# Side-chain swaps in a nanobody against a DUF4440 protein

The target is a DUF4440 domain-containing protein from Alphaproteobacteria, and the sequence used may cover just one domain.

Target sequence: MVADKIRAVLEAKADALVRRAAADLTALIDPGFIYVNARGTRFDRAGYVEAYCASGRIAFSEQLFSDLEVRPFASFAVATMTVNDSFVSDGRTVVGAYRSLCVFSNARDRWLWAAGQTMAA

Starting nanobody (VHH): EVQLQASGGGLVQPGGSLRLSCAASGITLSNYIMSWYRQAPGKQREVVATITGGDRPNYQDSVEGRFTISRDMAKNTVYLQMNSLKPEDTAVYFCNAEHELFAGITYWGQGTQVTVSS

Computed backbone of the complex, before any changes:
Amino acid sequence: MVADKIRAVLEAKADALVRRAAADLTALIDPGFIYVNARGTRFDRAGYVEAYCASGRIAFSEQLFSDLEVRPFASFAVATMTVNDSFVSDGRTVVGAYRSLCVFSNARDRWLWAAGQTMAA
Amino acid sequence: EVQLQASGGGLVQPGGSLRLSCAASGITLSNYIMSWYRQAPGKQREVVATITGGDRPNYQDSVEGRFTISRDMAKNTVYLQMNSLKPEDTAVYFCNAEHELFAGITYWGQGTQVTVSS
């Protein structure tokens, strides 16, 4: 139930990344968003959308989620998953596997990606 | 094809200076953390200096104040200015590029020999 809603947000996020649909991606992310990437760099919502989507520095071909585990709380959920990325950078296709911990906010049954940290798998 | 071409090594006396160059092709430097590593005979390869896509340098303690990492975006080239060279700086120096947004995307150049001896 909550896990299905979290999976839907993650899949919509991946689809927005592949389409480079910056407005769709922004709409899935909580305004108070904090993200820490695998190198320890911190992003807010605007910074994440610019770096991973709008700028074209990275052109995602695919982002897949597996091993999704969700812990719901009253107003948020915490999830862990394996993320398999495929993207083009500098004209080259690159693949990577990562572990992520993500937090999702819930207001009136609207789930948004509120925080995340990713590390190399 | 990504290539990192390191050059500028040579033989120099203690107290001397050298400038290493790493000409990059196939990548945009602003997307990468660029580093110089060195490997002395019988030792593990170690990081000497890094410079981020945001142009922030960092140095190993033993070279801070003597070495300067910099880059020229128009030439897509990274430099290591090495001053006050000591015999313990003798090593093969390597250029490295690591993608800032994704771990595990890394490229190595071939080394250039630096020898500091009387």

The site combines target strand residues (including N37, F43, F60, F87, S89 and Y98), helix residues A51 and Y52, and loop residues such as R39, R57, I58 and D90. The nanobody meets it with its CDR1 and CDR3 loops. Numbering runs sequentially along each chain, without an antibody scheme.

All structures and binding effects here are computed, and none is measured. Each trial makes a swap in the baseline, the best binder design so far.

## Trial 1: I27→L

What happens when I27, in the binder's CDR1, becomes its isomer leucine?

Prediction: I27→L is predicted to be tolerated, and the baseline stays. Both side chains only graze target D90, so moving the branch point probably matters little.

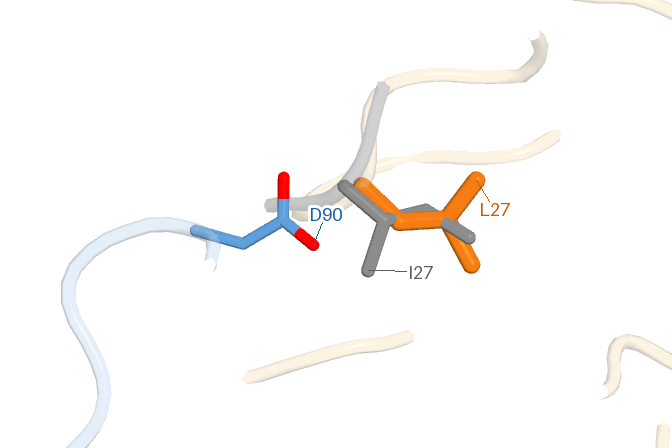
I27→L near target D90, with the old side chain gray, the new one orange and the target blue. The close-ups each come from a single predicted structure, whose polar contacts are dashed; the text counts only contacts that most of the models share.

## Trial 2: E100→L

How does the binder fare with leucine for glutamate at CDR3 position 100?

Prediction: Computed binding goes down sharply. E100 forms a salt bridge with target R57 and a backbone hydrogen bond to target N37. The variant has no reliable pose, plausibly in part because leucine cannot pair with arginine's charge.

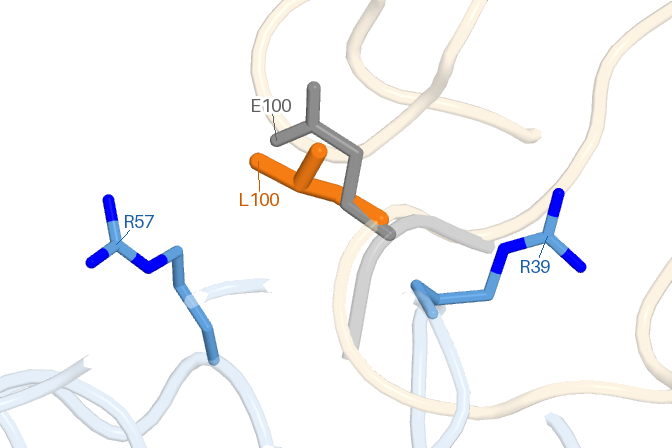
E100→L with target R39 and R57.

## Trial 3: I27→R

What does a positively charged arginine do at CDR1 position 27?

Prediction: The predicted effect is strongly negative. Isoleucine only brushes target D90, and although arginine could in principle pair with that acid, no dependable complex emerges. So faint an original contact does not explain the drop.

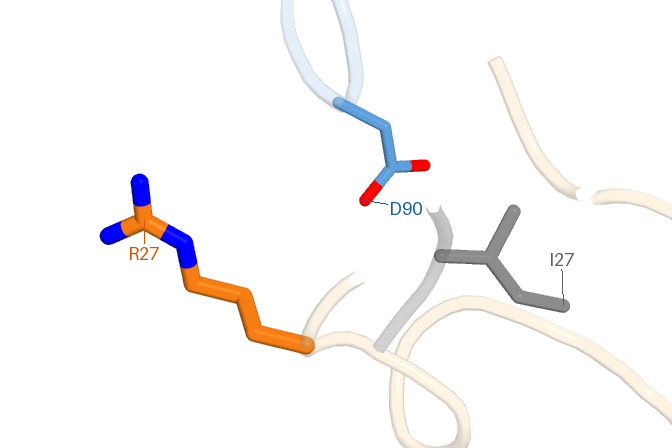
I27→R, overlaid on the baseline pose, with target D90.

## Trial 4: F102→M

What follows when flexible methionine replaces the aromatic ring at CDR3 position 102?

Prediction: Computed binding goes up, and F102→M enters the baseline. Phenylalanine packs against target I58, F60, F87 and Y98. Methionine keeps these partners and adds target Y52, though the backbone hydrogen bond to target R39 is absent from this model. A long, pliable chain may fit this largely aromatic pocket more comfortably than a rigid ring.

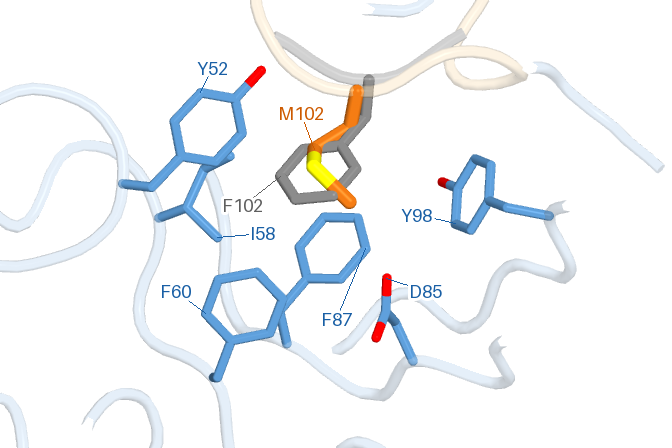
F102→M among target Y52, I58, F60, D85, F87 and Y98.

## Trial 5: L101→F

How does phenylalanine compare with leucine at CDR3 position 101?

Prediction: L101→F is predicted to be severely damaging. Leucine nestles against target A51, Y52, R57 and I58, and its backbone hydrogen-bonds to that tyrosine. The variant cannot be placed with confidence, suggesting that shape matters here as well as hydrophobicity.

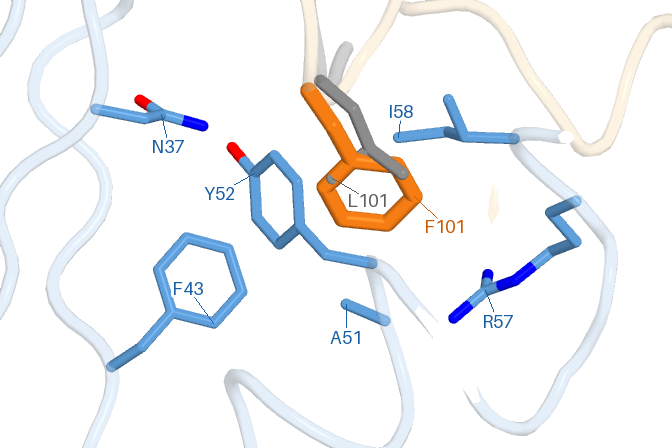
L101→F with target F43, A51, Y52, R57 and I58.

## Trial 6: E98→Y

What is the effect of exchanging the binder's CDR3 glutamate 98 for tyrosine?

Prediction: The predicted effect is neutral, so E98 stays. Glutamate both lies against target R39 and forms a salt bridge with it, while tyrosine keeps only the packing. Either this charge pair contributes little or the ring makes up for it.

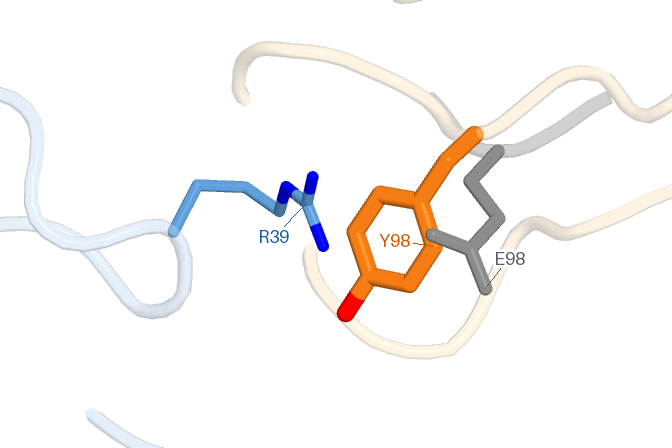
E98→Y beside target R39.

## Trial 7: A103→M

What happens when alanine 103 in CDR3 grows into methionine?

Prediction: Computed binding goes down. The backbone hydrogen bond to target Y98 survives, and methionine adds packing with target A38 and R39. However, binder I27 and Y32 stop packing against target D90, so the added bulk may shift the nanobody's seating.

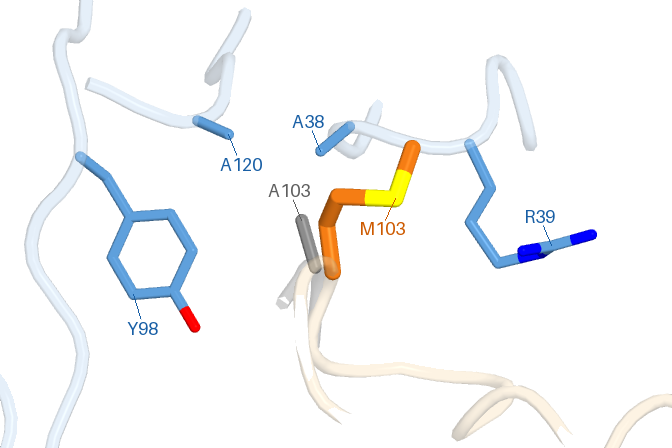
A103→M with target A38, R39, Y98 and A120.

## Trial 8: I105→Y

How does tyrosine perform in place of isoleucine at CDR3 position 105?

Prediction: I105→Y is predicted to be damaging. Isoleucine rests on target F87 and V94, whereas tyrosine keeps the valine but trades F87 for S89. Target D90 also loses its backbone hydrogen bond with binder T28 and its packing with binder Y32. A compact nonpolar group seems better matched to this patch.

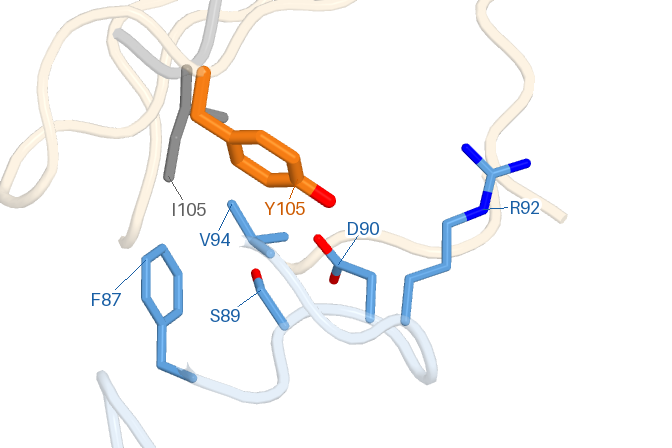
I105→Y with target F87, S89, D90, R92 and V94.

## Trial 9: L101→N

What comes of putting asparagine, polar but similar in size, at CDR3 position 101?

Prediction: The predicted effect is heavily negative, with no trustworthy pose. An amide is probably a poor substitute for leucine's hydrocarbon against target A51, Y52 and I58.

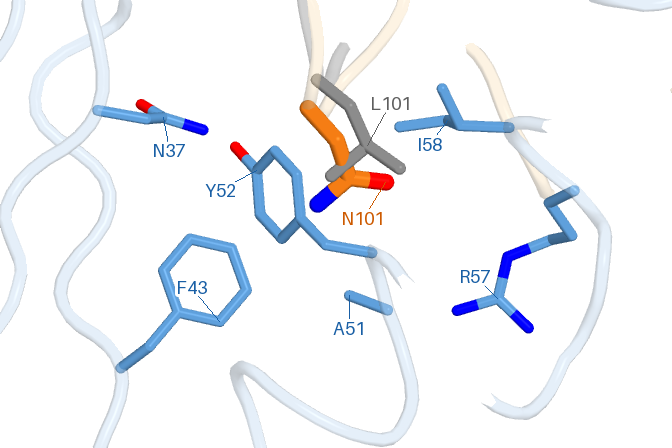
L101→N with target F43, A51, Y52, R57 and I58.

## Trial 10: E100→N

What does a shorter, uncharged amide do at CDR3 position 100?

Prediction: Computed binding goes down, though less than with leucine. Asparagine keeps the backbone hydrogen bond to target N37 but loses the salt bridge to target R57. Elsewhere, binder T28 loses a hydrogen bond to target D90, and binder V2 gains packing with target R92. Both swaps at 100 suggest that the negative charge matters.

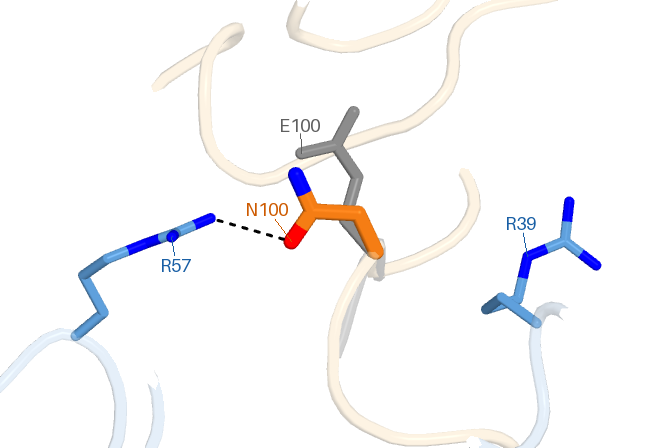
E100→N with target R39 and R57.

## Trial 11: L101→D

How does the binder respond to an acidic aspartate at CDR3 position 101?

Prediction: Computed binding goes down steeply, and no convincing complex forms in the model. Target R57 is nearby, but leucine's other partners are mostly nonpolar, so burying a charge here is probably costly.

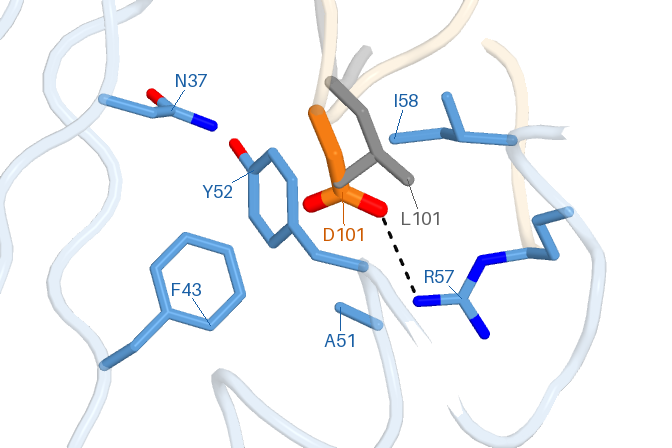
L101→D with target F43, A51, Y52, R57 and I58.

## Trial 12: S30→N

What changes when serine 30 in CDR1 becomes asparagine?

Prediction: Computed binding holds about level, and the baseline is unchanged. Either residue sits at the fringe of the interface, scarcely reaching target R57.

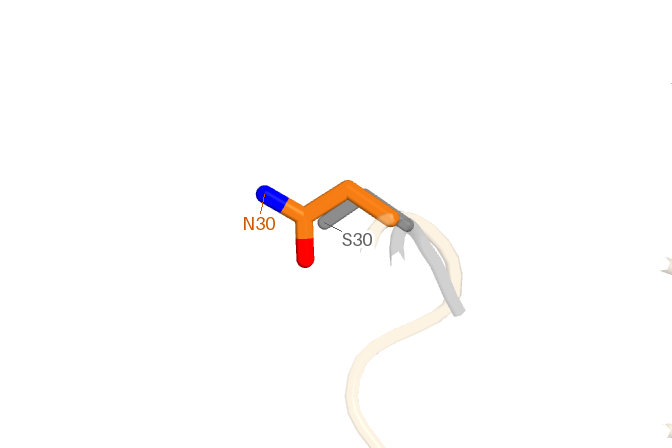
S30→N, with no target residue close enough to be drawn.

## Trial 13: M102→V

How does short, branched valine compare with methionine at CDR3 position 102?

Prediction: The predicted effect is negative. Valine still touches target I58 and F87 but gives up methionine's contacts with target Y52, F60 and Y98. It appears too short to fill the pocket.

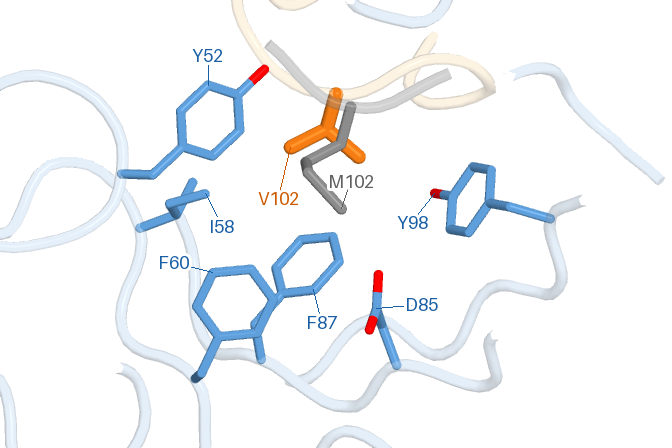
M102→V among target Y52, I58, F60, F87 and Y98.

## Trial 14: I27→V

What results from trimming CDR1 isoleucine 27 to valine?

Prediction: The swap is predicted to be tolerated, without displacing the baseline. Isoleucine now packs against target D90, while valine just skims target D90 and R92. These aliphatic side chains seem interchangeable here.

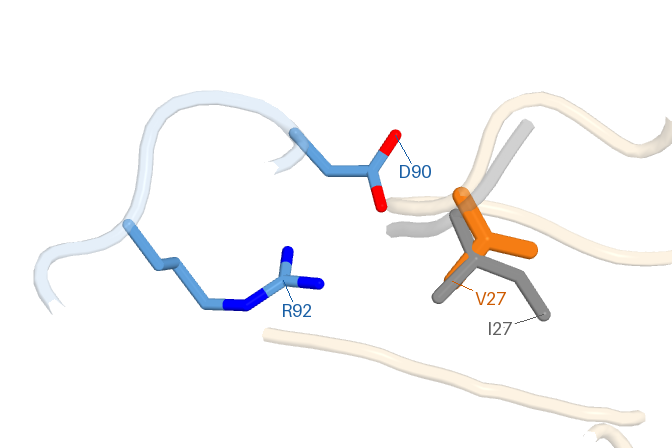
I27→V near target D90 and R92.

## Trial 15: L101→H

What does histidine's ring do at CDR3 position 101?

Prediction: L101→H is predicted to be highly damaging. No credible pose replaces leucine's fit against target A51, Y52, R57 and I58. Taken with phenylalanine, asparagine and aspartate, this suggests the spot needs both leucine's shape and its nonpolar character.

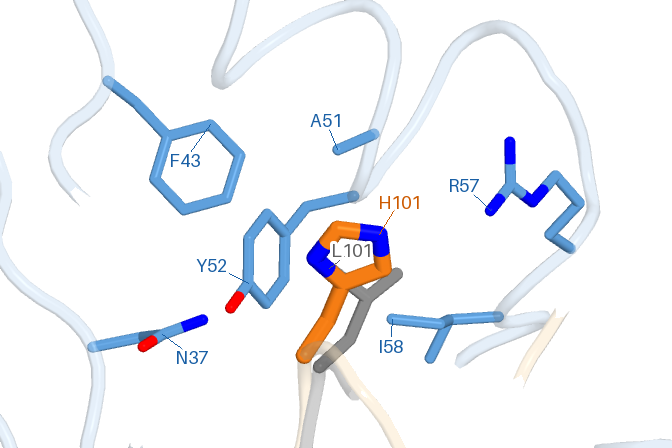
L101→H with target F43, A51, Y52, R57 and I58.

## Trial 16: A103→L

How does leucine fare in place of alanine at CDR3 position 103?

Prediction: The predicted effect is negative. Leucine keeps the backbone hydrogen bond to target Y98 and reaches target A38 and A120, while binder V2 picks up target R92. But binder E100 loses its backbone hydrogen bond to target N37, and binder M102 leaves target F60. As with methionine, bulk here seems to disturb contacts elsewhere.

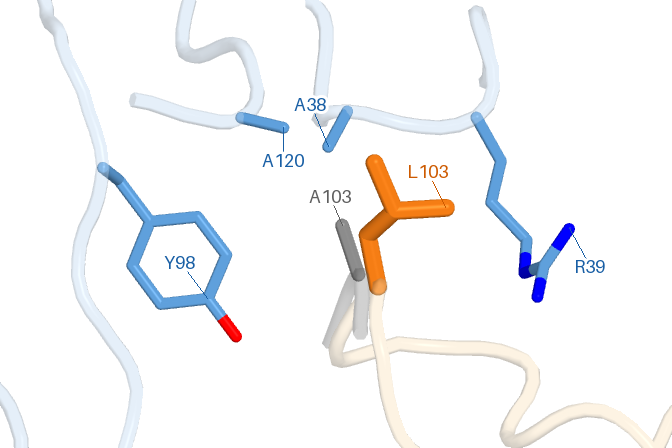
A103→L with target A38, R39, Y98 and A120.

## Trial 17: G26→Q

What happens when glycine 26 in CDR1 becomes glutamine?

Prediction: The predicted effect is essentially neutral, so glycine remains. Its backbone hydrogen bond to target R92 gives way to glancing contacts with target D90 and R92, suggesting that the bond is dispensable.

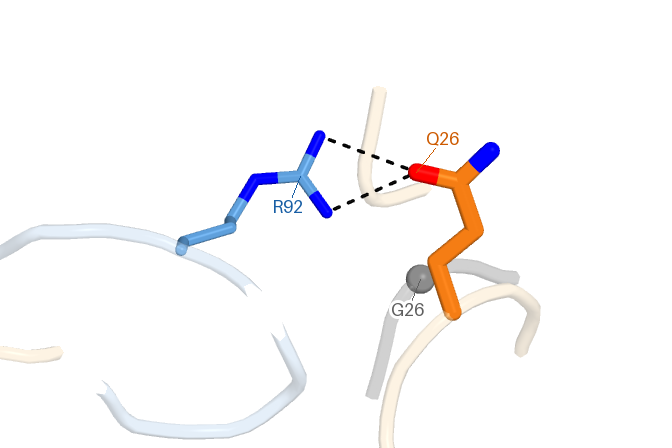
G26→Q near target R92.

## Trial 18: H99→F

What follows when phenylalanine replaces histidine at CDR3 position 99?

Prediction: H99→F is predicted to be advantageous and joins the baseline. Histidine packs against target I58 and hydrogen-bonds to target S89. Phenylalanine packs against both and shows a backbone hydrogen bond to target R39, as histidine did in the starting design. Binder I27 and Y32 lose their packing with target D90, yet a nonpolar ring beside target I58 apparently outweighs the losses.

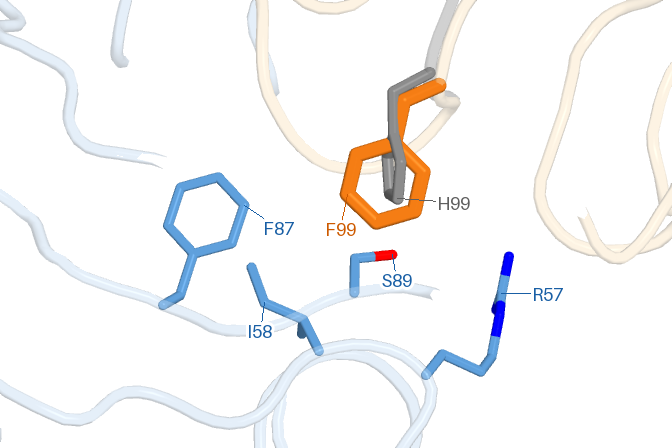
H99→F with target R57, I58, F87 and S89.

## Trial 19: M102→F

With F99 in place, what does restoring phenylalanine at CDR3 position 102 do?

Prediction: Computed binding goes down, so methionine stays. The ring retains target Y52, I58, F60, F87 and Y98 and adds target D85, while binder F99 gains target F87. However, the backbone hydrogen bond from position 102 to target R39 disappears, as does binder Y32's hydrogen bond to target D90. The rigid ring may fit only at its neighbors' expense.

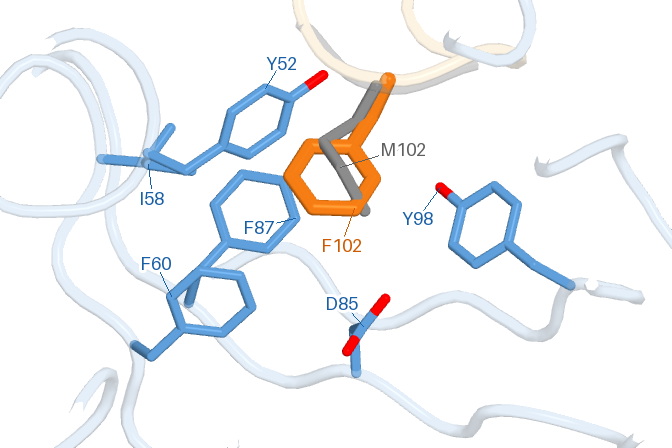
M102→F among target Y52, I58, F60, D85, F87 and Y98.

## The resulting design

The best design carries H99→F + F102→M. Its predicted binding is far better than the starting nanobody's, and its interface is modelled with moderate confidence.

Final sequence: EVQLQASGGGLVQPGGSLRLSCAASGITLSNYIMSWYRQAPGKQREVVATITGGDRPNYQDSVEGRFTISRDMAKNTVYLQMNSLKPEDTAVYFCNAEFELMAGITYWGQGTQVTVSS

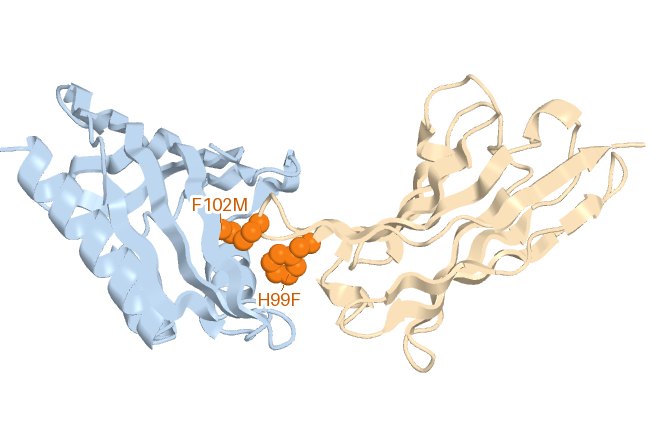
The whole final complex, with the target pale blue, the binder pale orange and the swapped side chains as orange spheres.

## What this target wants from a binder

The predictions favor an interface carried by CDR3, with a well-fitted nonpolar core. They prefer phenylalanine at binder position 99 against target I58, leucine at 101 against target A51 and Y52, and flexible methionine at 102 among target F60, F87 and Y98. Around that core, they favor glutamate at 100 to pair with target R57, small alanine at 103, and isoleucine at 105 on target F87 and V94.

Binder positions 26, 30 and 98 accept the alternatives tried, and 27 accepts leucine or valine. The models argue against arginine at 27, loss of charge at 100, rings or polar groups at 101, valine or phenylalanine at 102, and extra bulk at 103 or 105.